Q: An aspartate sits among other acidic residues on a helix of our target, a toxin from Alphaproteobacteria. The binder is a nanobody, and both chains are numbered sequentially.

Target: MAEFRLRPEADDDLASIWRWTLDRWSRNQADDYHDTLTAAMALLAEEPHRGQSAADIDEGLMRRTCNAHVIFYRLANHGIDVVRVLHAKMNWATHLKDDE

Starting binder: EVQLVESGGGLVQAGGSLRLFCAASGFTLSKYIIAWLRQAPGKRREWVALITTNGQTAYADSVKDRFTISRDNAKNTVSLQMNSLKPEDTAIYFCARLEKKGFALWGQGTQVTVSS

A model of the two together, with the target as the first chain:
Amino acid sequence: MAEFRLRPEADDDLASIWRWTLDRWSRNQADDYHDTLTAAMALLAEEPHRGQSAADIDEGLMRRTCNAHVIFYRLANHGIDVVRVLHAKMNWATHLKDDE
Amino acid sequence: EVQLVESGGGLVQAGGSLRLFCAASGFTLSKYIIAWLRQAPGKRREWVALITTNGQTAYADSVKDRFTISRDNAKNTVSLQMNSLKPEDTAIYFCARLEKKGFALWGQGTQVTVSS
Repeated sequence: MAEFRLRPEADDDLASIWRWTLDRWSRNQADDYHDTLTAAMALLAEEPHRGQSAADIDEGLMRRTCNAHVIFYRLANHGIDVVRVLHAKMNWATHLKDDE
Repeated sequence: EVQLVESGGGLVQAGGSLRLFCAASGFTLSKYIIAWLRQAPGKRREWVALITTNGQTAYADSVKDRFTISRDNAKNTVSLQMNSLKPEDTAIYFCARLEKKGFALWGQGTQVTVSS
């Protein structure tokens, strides 16, 4: 069984996205978007190679766009480790270097 | 207690159609994201289609425009209509429920064999 596991920073990212969406729209829309992001993570756990390399940011890092956000992850024995979930318009290098 | 059971598989000629069913017991299926995945002999399992709690659908590129996932809330089932079948679609087809760490609840699978 392939799993995705969230690093603490990615878990915080999802919580922030949920709260941001709740503040601007509704509980239902926030829940729906959270479900969309986690479905994308589950699909990546099943097929980790469907994302793109982000080695330009950090060796071994992978990424996959989901709506307005990008899921950054690494391959792992259990499936994937989700490193961050960042807005597509962010400067990713700045935020990902802080995750060391 | 909670269970998914697939049905509707079989042997079909290329160009034909089949409809698969995934029946849930012990939980309300519409409260979860449900996916169809498949595994051919000697290949990695791959996703096929999914349906979200609000009814949005997504498809793998290899089946897009040929397969349709739908949900019947009254019967607590998800179905996969498979049209224009190809030999490459031959596989065991599984339905699965999304949980916190991935797709964890799985059915036993149903065999689809497409002959030329």

Where do they meet?

A: The binder's CDR1 and CDR2 lie along the target helix bearing that aspartate, D35, while CDR3 reaches further along it and onto a short strand. All structures and binding effects here are computed, and none is an experimental finding. Each round is compared with the reference, the best design so far.

Q: Suppose L50→P + F103→R were present. Would the nanobody become a poorer binder?

A: Yes, a far poorer one is predicted. In the reference, the binder's L50 (CDR2) rests on target L43, and its F103 (CDR3) covers target A42 and L43. The variant has no reliable pose. Proline may distort the backbone, and arginine brings charge to a nonpolar patch, but their effects cannot be separated.

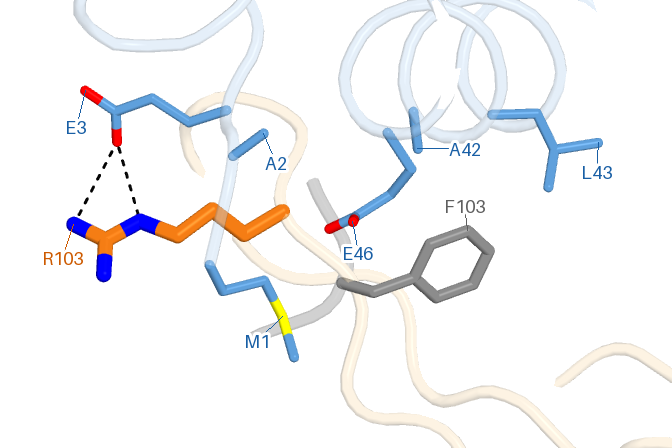
F103→R near target A42, L43 and E46, with the old side chain gray, the new one orange and target residues blue. Dashes in these pictures mark polar contacts in a single prediction; the discussion ignores those that don't recur across predictions.

Q: How does L50→P + F103→S compare with the reference in affinity?

A: It is predicted to fall far short, again without a dependable pose. Serine is small and uncharged, so arginine's charge cannot explain both rounds. Both share the proline and give up nonpolar side chains that cover target L43.

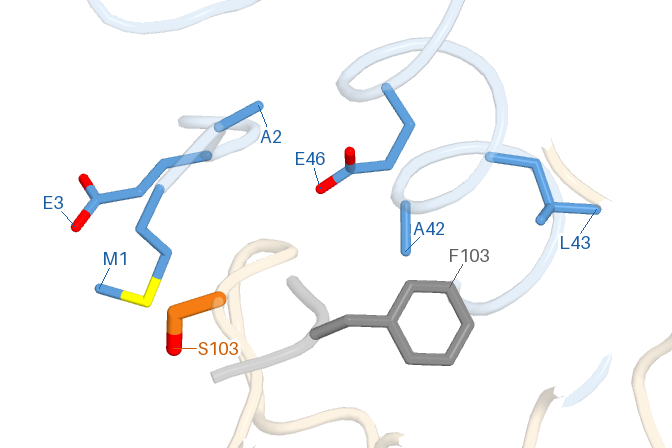
F103→S laid onto the reference pose, near target A42, L43 and E46.

Q: Does K101→H + A104→S, in CDR3, compromise recognition?

A: No, predicted recognition is about the same. Histidine keeps lysine's packing on target E3 and its backbone pairing with F4, adds a hydrogen bond to F4's backbone, and avoids the like charge near target R5. Serine only grazes target M1, where alanine packed. The binder's R45 and L105 pick up M1, while its L98 and W106 lose target A39 and E46, respectively. These shifts may cancel, and the reference stays.

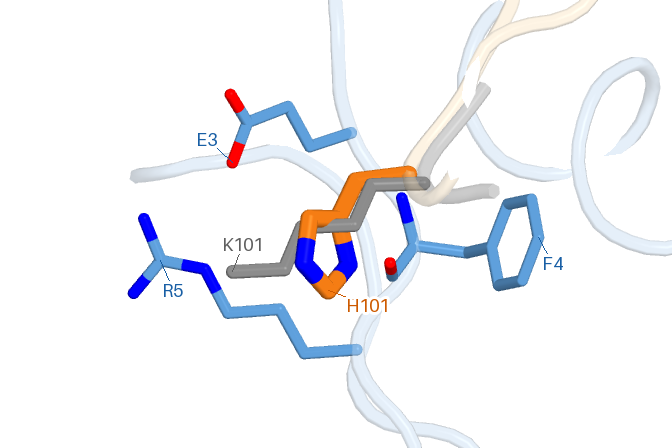
K101→H beside target E3, F4 and R5.

Q: Does the L98→Y variant bind more tightly than the reference?

A: No, far less tightly, according to the prediction. The binder's L98, in CDR3, packs against target A39, and with tyrosine no convincing complex forms. Leucine probably sits too close to the helix to leave room for a ring.

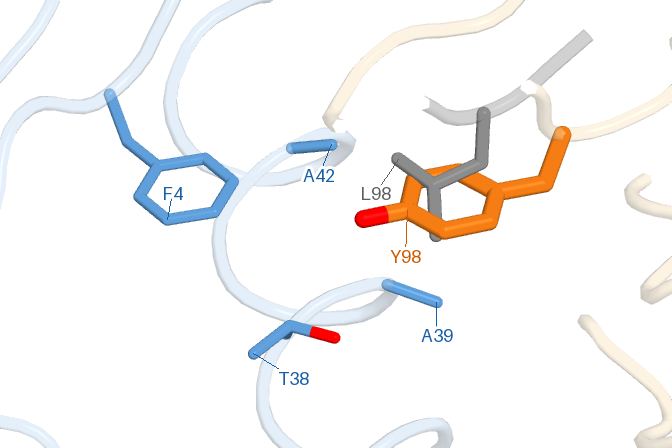
L98→Y near target F4, T38, A39 and A42.

Q: With N54→K in CDR2, would it be a poorer binder?

A: No, it is expected to be about as good. Asparagine packs on target D32 and hydrogen-bonds to it. Lysine loses that bond but lies against both N28 and D32 of the target, which may compensate, although no salt bridge appears. N54 stays.

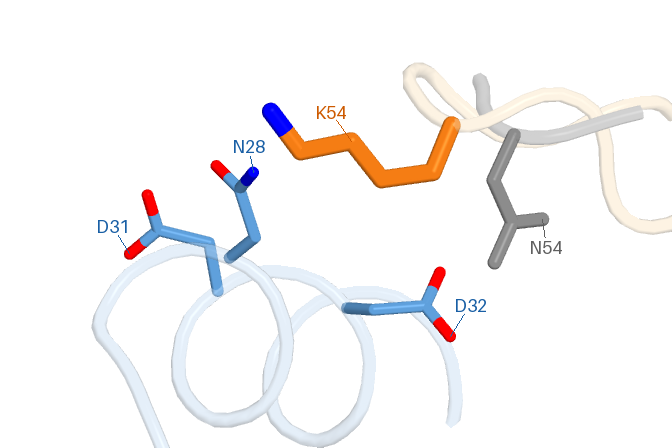
N54→K beside target N28, D31 and D32.

Q: Where does N54→S + L98→F stand against the reference?

A: Far below it in predicted affinity, with no trustworthy pose. Serine shortens the side chain that bonds to target D32, and phenylalanine enlarges the one against target A39. This pair alone cannot show which matters.

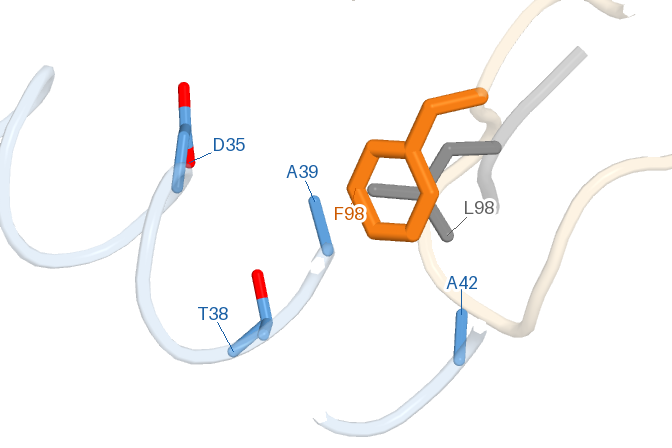
L98→F near target D35, T38, A39 and A42.

Q: Does L98→F alone compromise recognition?

A: Yes, severely in the prediction. Leucine's fit against target A39 gives way to an uncertain pose, so this mutation could account for the previous round. Phenylalanine lacks tyrosine's hydroxyl, which points to the ring's size or shape as their shared problem.

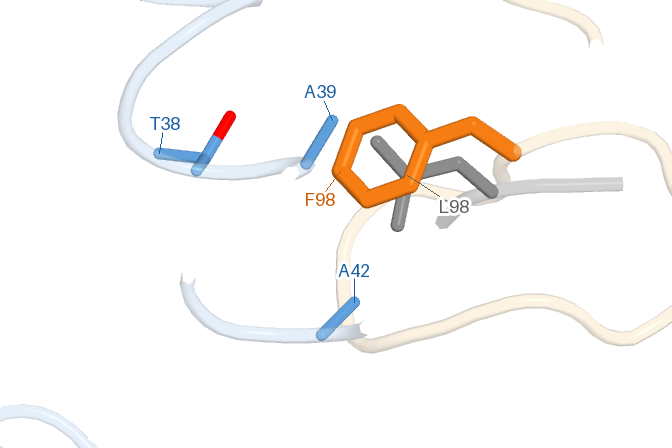
L98→F beside target T38, A39 and A42.

Q: Does T53→R, in CDR2, bind more tightly?

A: Yes, it is predicted to. Threonine hardly reaches target D35, whereas arginine forms a salt bridge with it. A long, positive side chain seems well suited to this acidic stretch of helix. The variant becomes the reference.

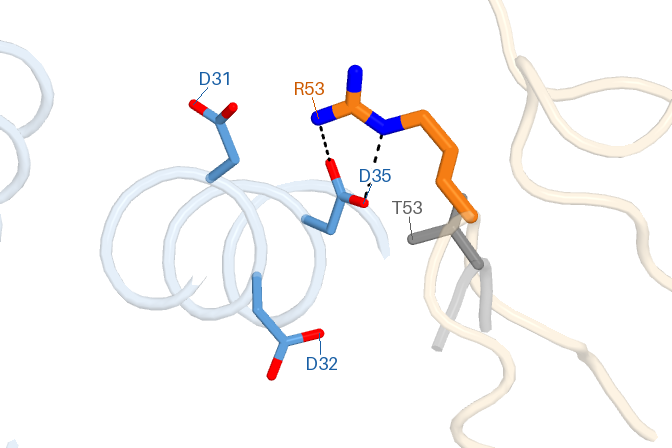
T53→R beside target D31, D32 and D35.

Q: Suppose T52→S + F103→R were added. Would binding suffer?

A: Yes, a large loss is predicted, and the pose is unresolved. The binder's T52, in CDR2, only brushes target D32 and D35, whereas its F103 covers A42 and L43. Losing the ring is the likelier cause, since trouble now occurs without P50, though F103 is never changed alone.

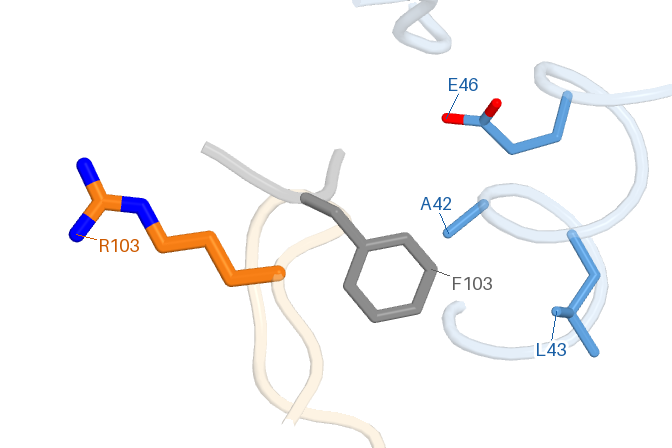
F103→R near target A42, L43 and E46.

Q: How does L98→F compare now that R53 is present?

A: Its predicted affinity falls far short, with no settled pose. In this reference, leucine makes only light contact with target F4, T38, A39 and A42. Evidently, light contact need not mean there is room for a ring.

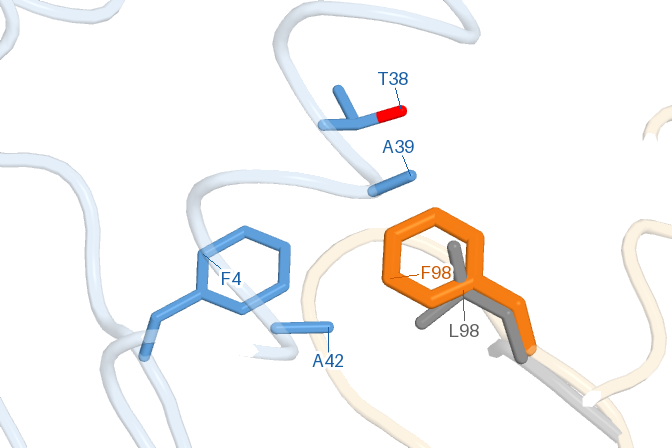
L98→F laid onto the reference pose, near target F4, T38, A39 and A42.

Q: Does I33→F + G102→N compromise recognition?

A: Yes, predicted recognition drops sharply, and the binder cannot be placed reliably. Its I33, in CDR1, packs on target D35, and its G102, in CDR3, skims target A2, F4 and A42. Both mutations add bulk near the target, and glycine may also permit a bend that asparagine disfavors. Either could be responsible.

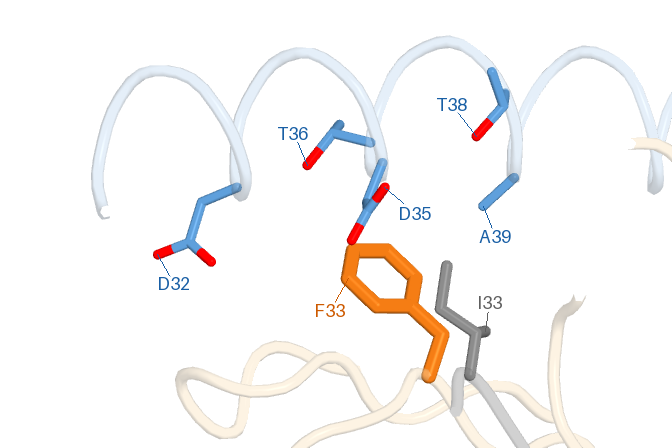
I33→F near target D32, D35, T36, T38 and A39.

Q: Does R53→Y bind more tightly than the reference?

A: No, it is modelled as binding far less tightly, without a credible pose. Tyrosine cannot form arginine's salt bridge with target D35. The starting threonine holds a pose without that bridge, so the rigid ring probably fits badly as well.

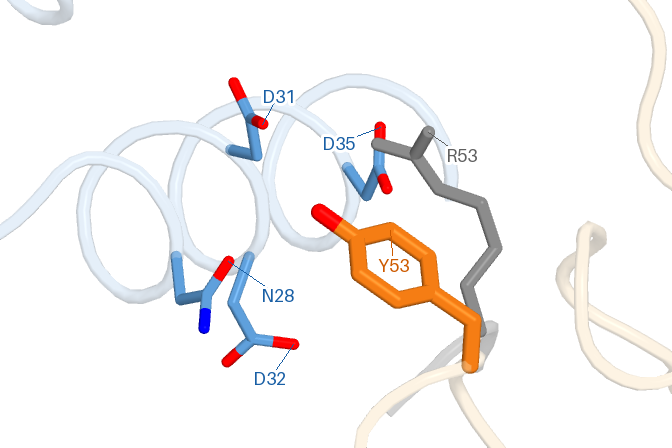
R53→Y near target N28, D31, D32 and D35.

Q: Would I33→P + K101→H make it a poorer binder?

A: No, a better one is predicted, and it becomes the reference. Proline keeps isoleucine's packing on target D35. Histidine retains the contacts with target E3 and F4, again adding a bond to F4's backbone and removing the like charge near R5. The binder's L50 gains target A39 and its T52 bonds to D32, while its W47 loses a backbone bond to E47. The binder may be settling differently on the helix, but neither mutation can take sole credit.

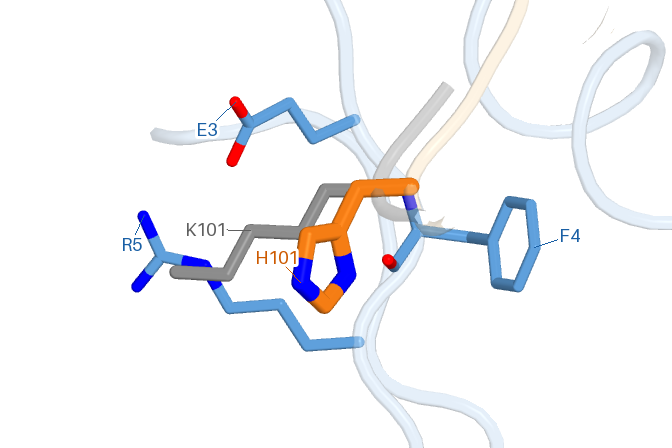
K101→H beside target E3, F4 and R5.

Q: How does L98→F + G102→E measure up?

A: It falls far short in predicted affinity and has no clear pose. Leucine here packs on target T38 and A39, while glycine just touches target F4 and A42. Glutamate could crowd that spot with a charge, but L98→F alone causes a similar loss in earlier references, so its role is unknown.

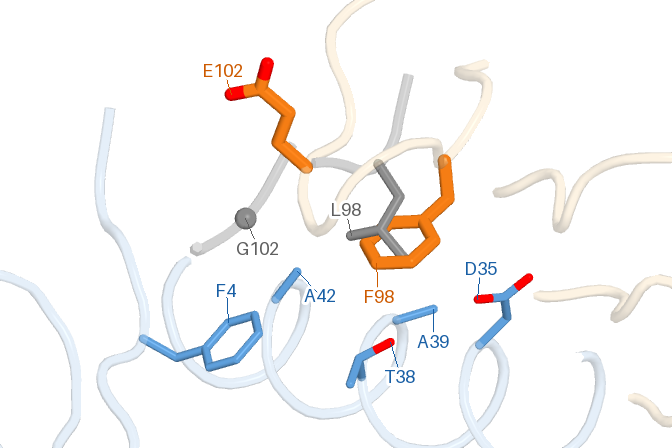
L98→F + G102→E near target F4, D35, T38, A39 and A42.

Q: Does Q56→S + A58→L, in CDR2, compromise recognition?

A: Yes, predicted recognition is weaker. Serine trades glutamine's packing on target D32 for a hydrogen bond, but the binder's N54 loses its own bonds to D32. Position 58 makes no steady target contact with either side chain. The new bond may not repay the disturbance around it, though the two mutations are not separated.

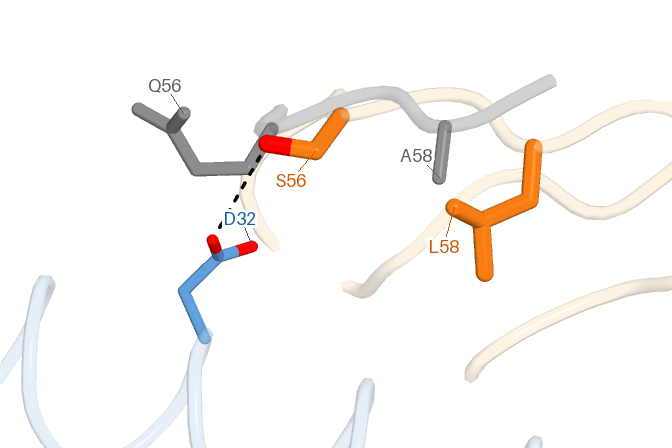
Q56→S + A58→L with target D32.

Q: Does I34→V + A104→D bind more tightly than the reference?

A: Yes, tighter binding is predicted, and both mutations are kept. Position 34, in CDR1, has no steady target contact before or after, and aspartate at 104 gives up alanine's packing on target M1. These contacts do not explain the gain.

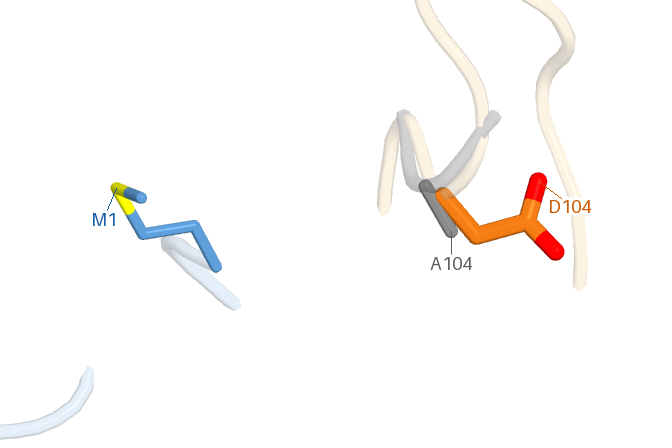
A104→D with target M1.

Q: Which design comes out best overall?

A: That last one, carrying I33→P + I34→V + T53→R + K101→H + A104→D. It is predicted to bind far better than the start, with a confidently modelled interface.

Final binder: EVQLVESGGGLVQAGGSLRLFCAASGFTLSKYPVAWLRQAPGKRREWVALITRNGQTAYADSVKDRFTISRDNAKNTVSLQMNSLKPEDTAIYFCARLEKHGFDLWGQGTQVTVSS

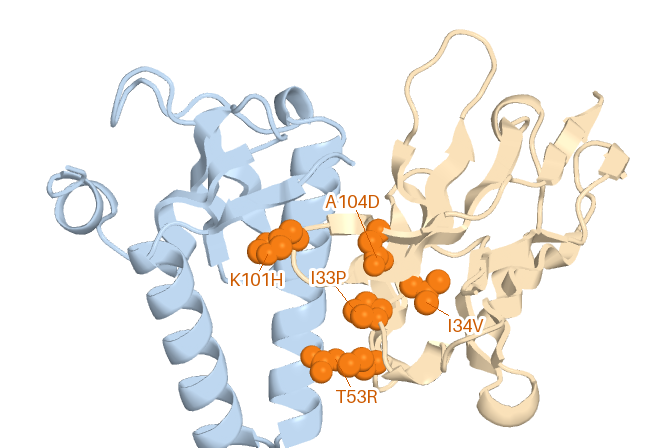
The final complex, with the target pale blue, the binder pale orange and side chains that differ from the start as orange spheres.

Q: What does this target want from a binder?

A: Along the acidic part of the helix, the predictions favor a long, positive side chain at binder position 53, where arginine pairs with target D35 and also contacts D31. Compact P33 packs on D35, while the binder's polar T52, N54 and Q56 surround target D32.

Further along, they favor keeping nonpolar side chains: the binder's L98 on target T38 and A39, L50 on A39, F103 on A42 and L43, and W47 on L43. At the edges, its H101 pairs backbones with target F4 without placing a lysine near R5, and framework R45 forms a salt bridge with target E46.

They argue most clearly against aromatic rings at binder positions 98 and 53. Proline at 50, phenylalanine at 33, larger residues at 102, polar replacements for F103 and Q56→S + A58→L also look risky, although that evidence comes only from paired mutations.